# A minibinder for a 2'-5' RNA ligase family protein

Our target is a 2'-5' RNA ligase family protein from Hyphomicrobiales.

Target sequence: MDPSAACPLILTALFDAESARKFQTLRDRHFPARLNIVPAHLTLFHALPGQAAEAIATDLRDLCRDIPPFAFQVSGLRFLGRGVALAIDAPALVAARARLAADWRPSLSAQDRQGFAPHVTVQNKVDFKAARRLHDAMMVDLPEINGAVLGLRLWRYLNGPWEPVETCPFQADVAEKLPKRS

Starting binder: NDELFKEIAKFLVKNYSLNTADDMLYTLLKAVEKYGSEESKEAVIRLWEIVLDEFDEAYPGILNN

Backbone model:
């Protein structure tokens, strides 16, 4: 019996490299160093069934085949009580997530069945006053991060670290007629 | 009154959702800061912190990353 196969799966967005570095810089600055053990991320689903990993990966490849990379922007903040997240405006990501949620609904956890408000956490696990100070400071000087979502990334949660399972790039052509062999 | 703010906070925390309840709790916190006592503000914050600690224990690393 493979006990890791039962570990839940996490689905995240794949950002362009420059945006990912900017998110990571903010997280490295504000997230407590001892607890900063995963990269900055935007989670679509927190706990997908681990034993369905191949079926989930197949569904992701099928979805991503027909979606081009698309734009996102930081649109605001979320106050988490003990941290701060950047709110992300990416309507195509919301639409892609909704398609997966409809297909996967019988398997979704209670949290993952709830509404989707895309965000990138830059601080968590600090006291309330520290979180409020960062939130108020960022309300005055909101980080300007704009870029592209390039795909989706699937992970297995190993009770702390995240193990990569698959990266599924968005493959549809953004430019209308640029086949590689035209 | 102050007791009403605490009862609303308990209700929102009991029905917590990462996508809806934190917006409502933040809105409540702003209301308590404007219209409530410092004691009511501290009580709302304490209740919020207790629930976040309980979620961290139940779902370490998944919910609060």
């Amino acid at each position: 019996m493979d006990p890791s196969a039962a570990c839940p799966l996490i689905l995240t967005a794949l950002f362009d490299a420059e945006s990912a570095r900017k998110f990571q810089t903010l997280r490295d600055r504000h997230f407590p160093a001892r607890l900063n053990i995963v990269p900055a991320h935007l989670t679509l689903f927190h706990a997908l069934p681990g034993q369905a990993a191949e079926a989930i990966a197949t569904d992701l490849r099928d979805l991503c085949r027909d979606i081009p990379p698309f734009a996102f922007q930081v649109s605001g903040l979320r106050f988490l009580g003990r941290g701060v997240a950047l709110a992300i405006d990416a309507p195509a990501l919301v639409a892609a997530r909704a398609r997966l949620a409809a297909d996967w609904r019988p398997s979704l956890s209670a949290q993952d069945r709830q509404g989707f408000a895309p965000h990138v956490t830059v601080q968590n696990k600090v006291d309330f006053k520290a979180a409020r100070r960062l939130h108020d400071a960022m309300m005055v000087d909101l980080p300007e991060i704009n870029g592209a979502v390039l795909g989706l990334r699937l992970w297995r949660y190993l009770n702390g670290p995240w193990e990569p399972v698959e990266t599924c790039p968005f493959q549809a052509d953004v430019a209308e007629k640029l086949p590689k062999r035209s | 009154n102050d007791e009403l703010f605490k009862e609303i906070a308990k209700f929102l925390v009991k029905n917590y959702s990462l996508n809806t309840a934190d917006d409502m709790l933040y809105t409540l916190l702003k209301a308590v800061e404007k219209y409530g006592s410092e004691e009511s503000k501290e009580a709302v914050i304490r209740l919020w912190e207790i629930v976040l600690d309980e979620f961290d224990e139940a779902y370490p690393g998944i919910l609060n990353n």

Every structure and binding effect we discuss is a computational prediction, not a measurement.

## 1. Y26F and W48F

The predicted outcome of Y26F with W48F is a large improvement in engaging the target. On the binder's second helix, Phe26 keeps the tyrosine's contacts with the target's Phe79 and His135 and adds Arg132. On its third helix, Phe48 covers the same target patch as the tryptophan: Phe79, Leu80, Gly81 and Phe128.

Plain phenyl rings may suit this largely nonpolar surface, though we can't divide the credit, and contacts shift elsewhere too. We carry both swaps forward.

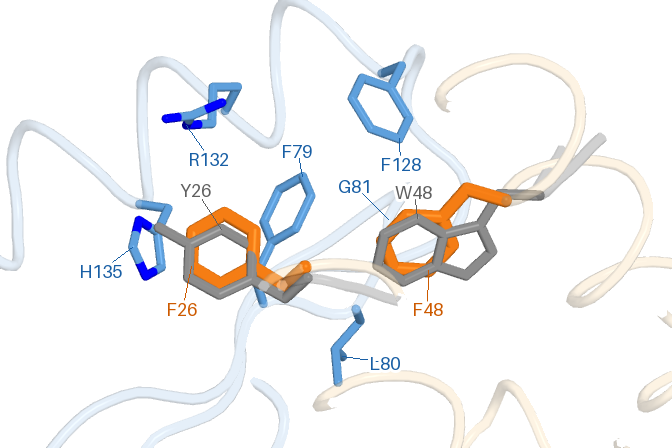
W48F and Y26F near the target's Phe79, Phe128 and His135, with old side chains gray, new ones orange and target residues blue. Only one of the repeated predictions is pictured each time, with dashes for its possible hydrogen bonds; only those that persist from model to model count as bonds in the text.

## 2. L52Y

L52Y is predicted to be strongly unfavorable for binding. The binder's Leu52, on helix three, lies against the target's Gly81 and Arg82, but the tyrosine variant cannot be placed reliably. Glycine lets a neighbor come close to the backbone, perhaps too close for a long, rigid ring. We keep leucine.

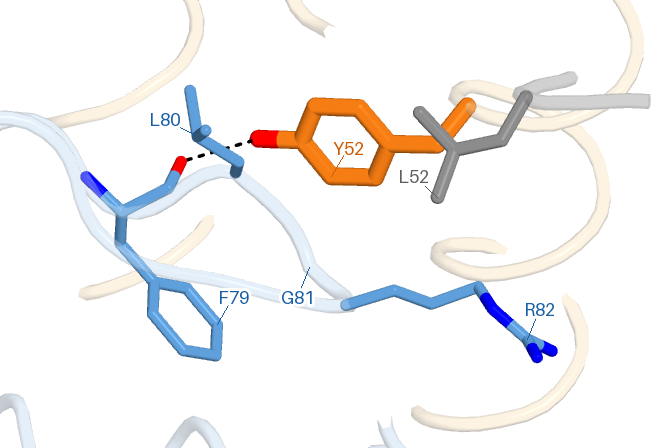
L52Y beside the target's Gly81 and Arg82.

## 3. N19Y and I45L

When we examine binding for N19Y with I45L, the computed result is a large loss against the best design so far. On helix two, Tyr19 reaches the target's His119 but lacks Asn19's backbone hydrogen bond to Arg78. On helix three, Leu45 only grazes the target's Phe128, where isoleucine sat snugly.

The binder's Leu29 and Leu52 lose their packing as well, suggesting that the helices seat less well. Neither swap stays.

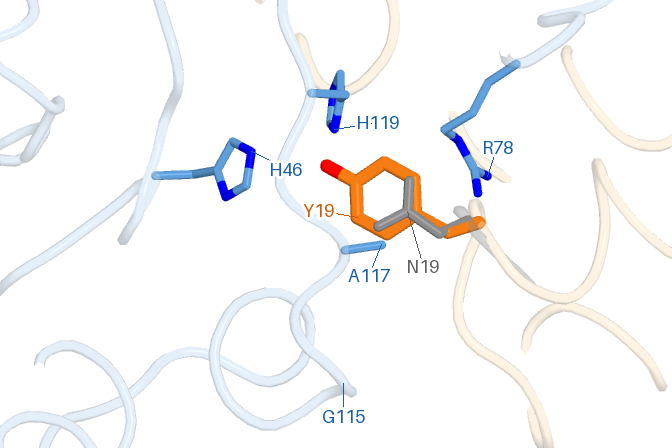
N19Y near the target's Arg78, Ala117 and His119.

## 4. F26E and E33Q

Set against the best design so far, F26E with E33Q is predicted to bind far worse. We have no trustworthy structure, so consider what is removed from helix two. Phe26 gives way to a charge beside the target's Phe79, and position 33 loses the charge that pairs with the target's Arg132. Either could hurt, and we drop both.

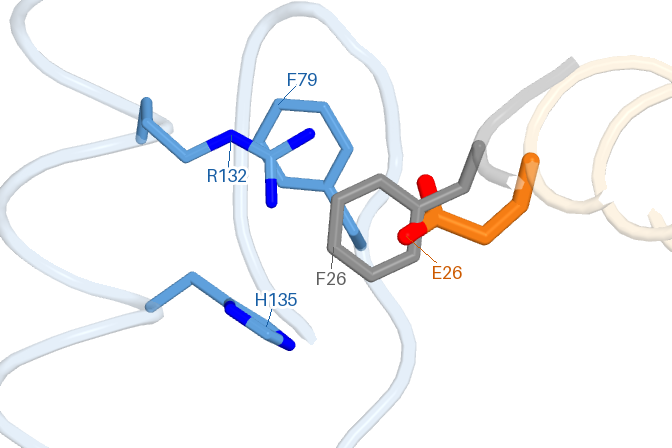
F26E with the target's Phe79, Arg132 and His135.

## 5. E33Y

For the E33Y variant, predicted affinity falls sharply. Here position 33 changes alone, and no dependable binding arrangement emerges. Tyrosine can stack against arginine, but it cannot reproduce the glutamate's salt bridge to the target's Arg132, which is the likely problem. Glu33 stays.

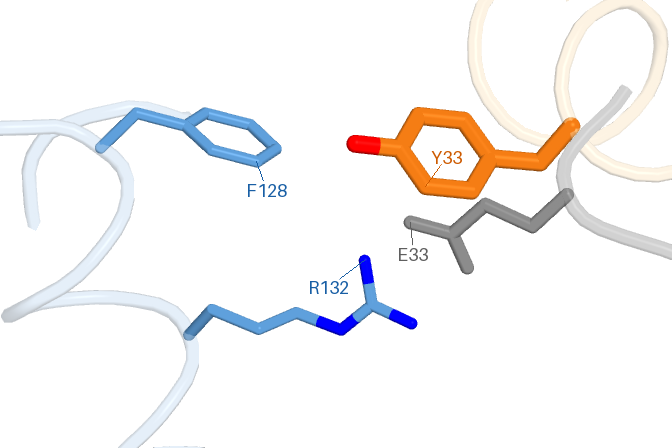
E33Y near the target's Phe128 and Arg132.

## 6. F26L and E49A

The modelled outcome of F26L with E49A is a large loss of engagement, and the binder's position becomes uncertain. Leucine is still hydrophobic, but lacks the flat face that Phe26 offers the target's Phe79 and His135. Alanine, on helix three, gives up Glu49's packing and salt bridge with the target's Arg82. We can't separate these costs, and we keep neither swap.

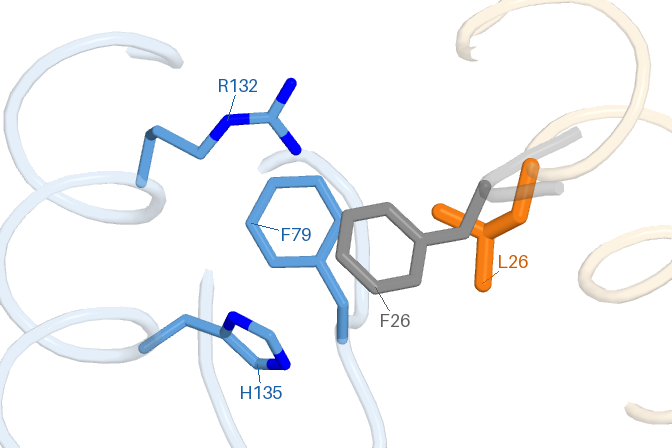
F26L among the target's Phe79, Arg132 and His135.

## 7. N19F

N19F is expected to be very unfavorable for binding. Phe19 retains the backbone hydrogen bond and packing with the target's Arg78, while trading Ala117 for His119. Those contacts hardly explain so large a drop. Still, both aromatic replacements here appear in poor variants, so bulk may be unwelcome. We stay with asparagine.

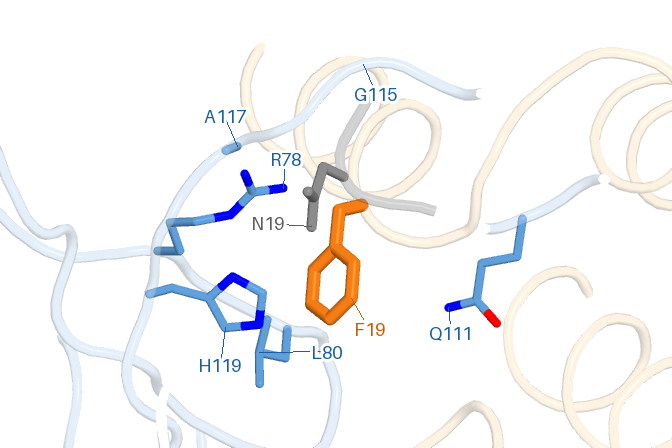
N19F near the target's Arg78, Ala117 and His119.

## 8. L29V and N65Q

Turning to binding for L29V with N65Q, we find a predicted gain over the best design so far. The smaller Val29, on helix two, still meets the target's Phe128. At the end of the binder's tail, Gln65 preserves a backbone hydrogen bond to the target's Thr121 and adds packing against His46 and Trp162, plausibly through its extra reach.

The binder's Tyr16 and Leu18 also gain backbone hydrogen bonds to the target's Gln111. Neither swap is tested alone, and both go forward.

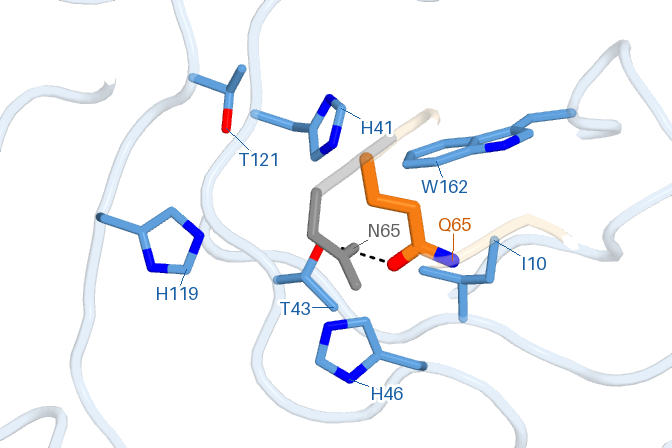
N65Q near the target's His46, Thr121 and Trp162.

## 9. F48N and F55Y

F48N with F55Y comes out worse in the prediction than the best design so far. Small, polar Asn48 only brushes the target patch that phenylalanine covered. Farther along helix three, Tyr55 largely loses Phe55's contact with the target's Gln111. The binder's Glu49 also lets go of the target's Arg82. Looser packing along this helix is a reasonable reading, and both phenylalanines remain.

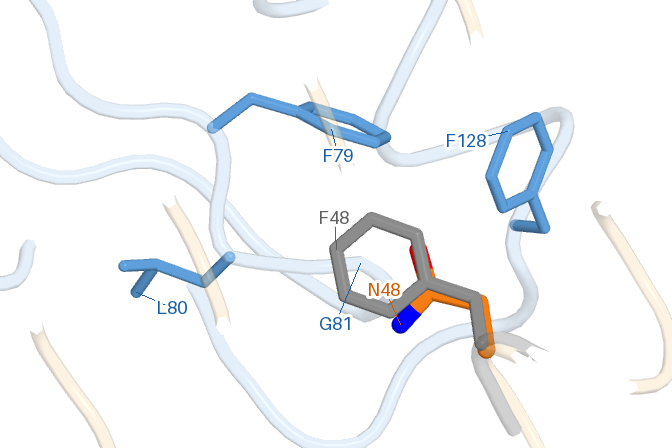
F48N facing the target's Phe79, Leu80, Gly81 and Phe128.

## 10. E33M

With E33M, computed affinity drops steeply, and we get no reliable complex. Methionine is flexible and roughly as long as glutamate, but uncharged. Taken with the tyrosine result, this suggests that the target's Arg132 needs a polar partner, ideally an acidic one. We keep Glu33.

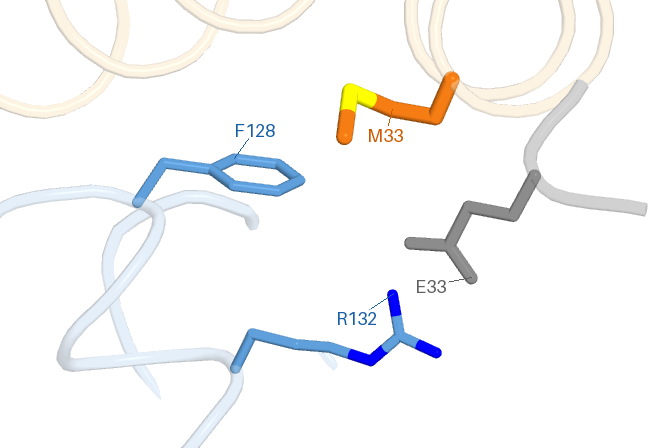
E33M, laid onto the earlier design's pose, beside the target's Phe128 and Arg132.

## 11. Y16F and Y59L

For engagement of the target, the predicted outcome of Y16F with Y59L is a loss. Both positions lie in binder loops. Phe16 keeps the backbone hydrogen bond to the target's Gln111, which needs no side-chain hydroxyl. Leu59 still touches Gln111 but loses the tyrosine's contact with Ala110. Shorter reach may be the cost, though we can't clear Y16F. Both tyrosines stay.

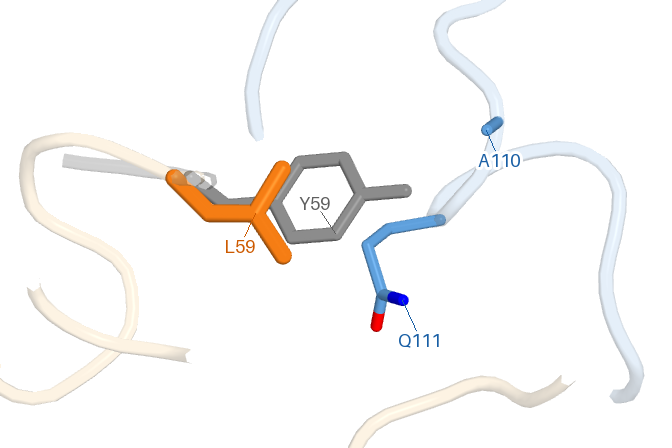
Y59L beside the target's Ala110 and Gln111.

## 12. N64D

N64D is predicted to be favorable for binding. In the binder's tail, Asn64 only skims the target's Arg27, Val38, His41 and Lys125. Aspartate forms a salt bridge with Lys125 and a backbone hydrogen bond to His41. Notice that the shape scarcely changes, so the new negative charge probably anchors the tail. We carry Asp64 forward.

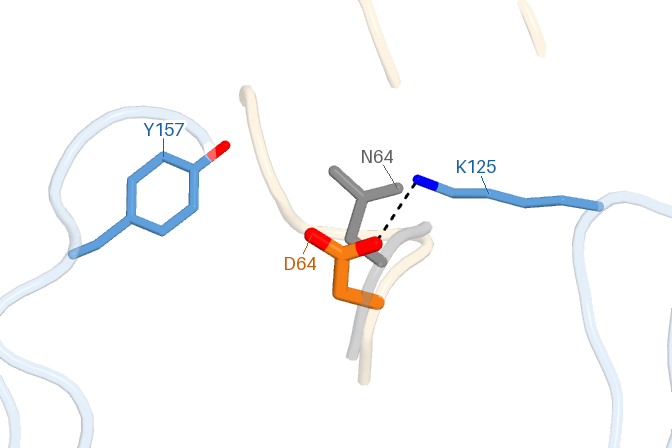
N64D with the target's Lys125 and Tyr157.

## 13. D23Y and F48H

For D23Y with F48H, the modelled binding result is a heavy loss relative to the best design so far, with no clear placement on the target. Tyrosine removes the salt bridge from Asp23, on helix two, to the target's Arg78. Histidine keeps a ring at position 48, but a smaller, more polar one facing a hydrophobic patch. Either may contribute, and neither is kept.

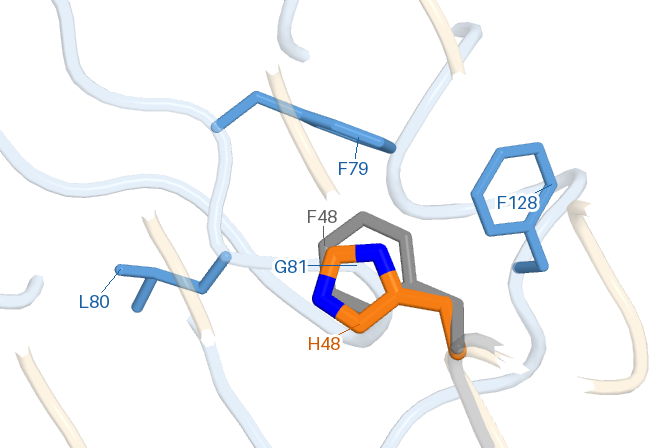
F48H opposite the target's Phe79, Leu80, Gly81 and Phe128.

## 14. F48M and I62V

Compared with the best design so far, F48M with I62V has much worse predicted binding. Met48 holds the target's Gly81 and Phe128 but loses Phe79 and Leu80. In the tail, Val62 contacts the target's His46, whereas isoleucine met Gln111. Hydrophobicity alone may not be enough at position 48, although the tail change clouds that inference. We discard both swaps.

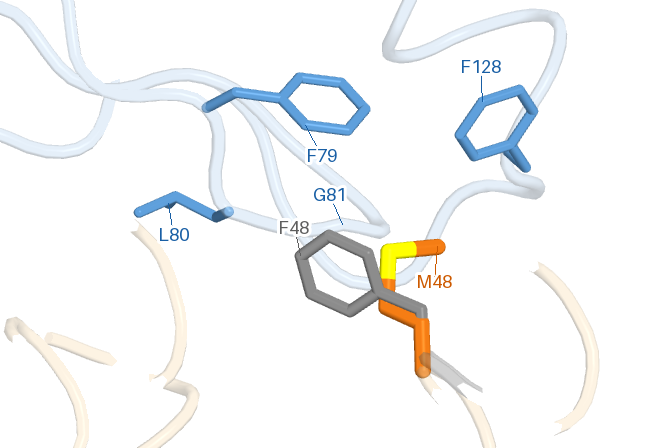
F48M near the target's Phe79, Leu80, Gly81 and Phe128.

## 15. I62N and Q65L

For I62N with Q65L, expected affinity falls. Asn62, like valine, leaves the target's Gln111 for His46. Leu65 finds no lasting partner, where glutamine rested against the target's Thr43, His46 and Trp162.

The binder's Tyr16, Leu18 and Phe55 also lose hold of Gln111, and a new salt bridge from its Asp56 to the target's Lys125 apparently doesn't compensate. We retain Ile62 and Gln65.

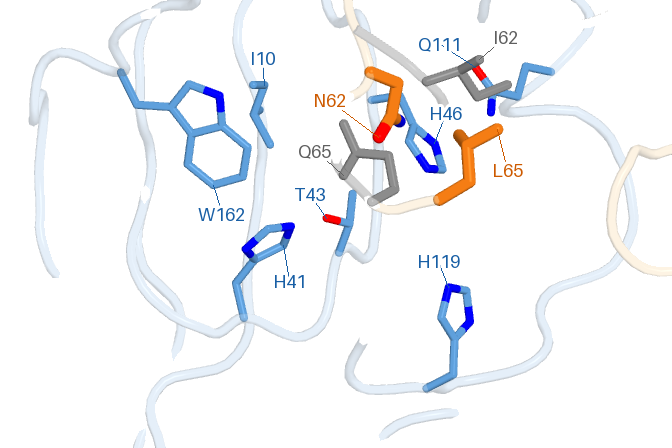
Q65L and I62N near the target's Thr43, His46, Gln111 and Trp162.

## 16. L18V and E33Q

The computed outcome of L18V with E33Q is weaker engagement. Early in helix two, Val18 preserves the backbone hydrogen bond to the target's Gln111. Gln33 still reaches the target's Arg132, but a hydrogen bond replaces the salt bridge. That remaining link may explain why the loss is milder than with tyrosine or methionine, though valine's share is unknown. Neither swap goes forward.

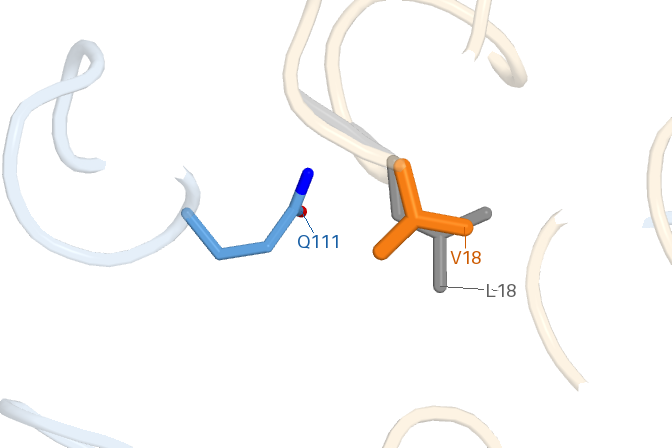
L18V beside the target's Gln111.

## 17. S17T and D23E

S17T with D23E is predicted to be highly unfavorable for binding, and the complex cannot be modelled with confidence. Ser17, in a binder loop, rests against the target's Gln114, and threonine adds a methyl group there. Glutamate keeps Asp23's charge but extends it, possibly spoiling the pairing with the target's Arg78. Without a structure, the cause stays open. We keep serine and aspartate.

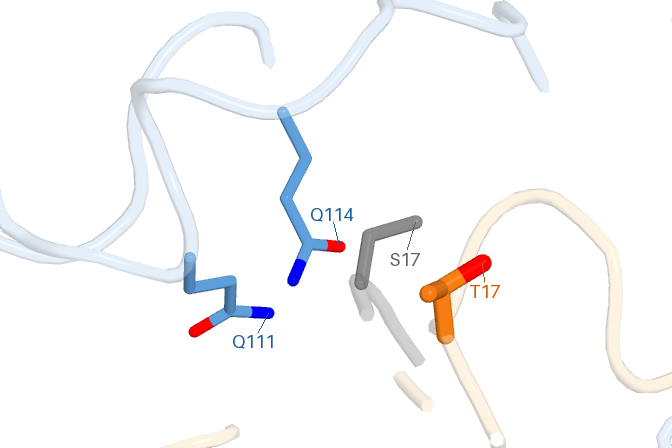
S17T near the target's Gln111 and Gln114.

## What this target wants

The best design overall is variant 12, carrying Y26F, L29V, W48F, N64D and N65Q. It is predicted to bind far better than the start, with a confidently modelled interface.

Final binder: NDELFKEIAKFLVKNYSLNTADDMLFTLVKAVEKYGSEESKEAVIRLFEIVLDEFDEAYPGILDQ

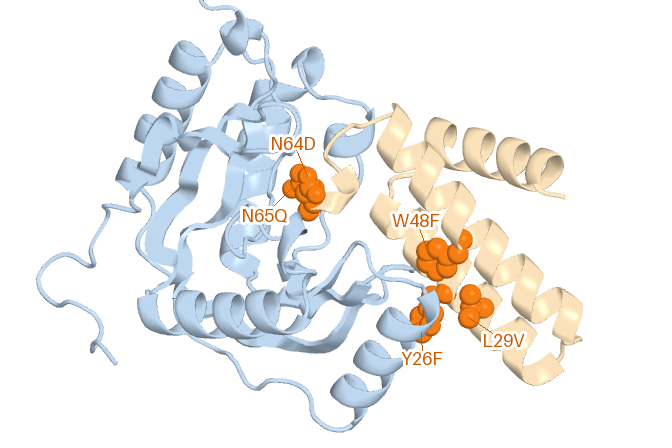
The whole final complex, with the target pale blue, the binder pale orange and side chains that differ from the start as orange spheres.

The predictions favor a hydrophobic center, with the binder's Phe26 and Phe48 on the target surface around Phe79. The binder's Val29 and Ile45 meet the target's Phe128, and its Leu52 lies over Gly81.

Around that center, they favor acids facing the target's positive charges: Glu33 for Arg132, Asp64 for Lys125 and, less directly tested, Asp23 for Arg78. They also favor keeping the binder's Phe55, Tyr59 and Ile62 against the target's Gln111, and its Gln65 near His46 and Trp162, though that evidence comes from paired swaps.

The clearest things to avoid are aromatic bulk at binder positions 19 and 52 and an uncharged residue at 33. More tentatively, the predictions discourage giving up the phenyl ring at 26 or 48.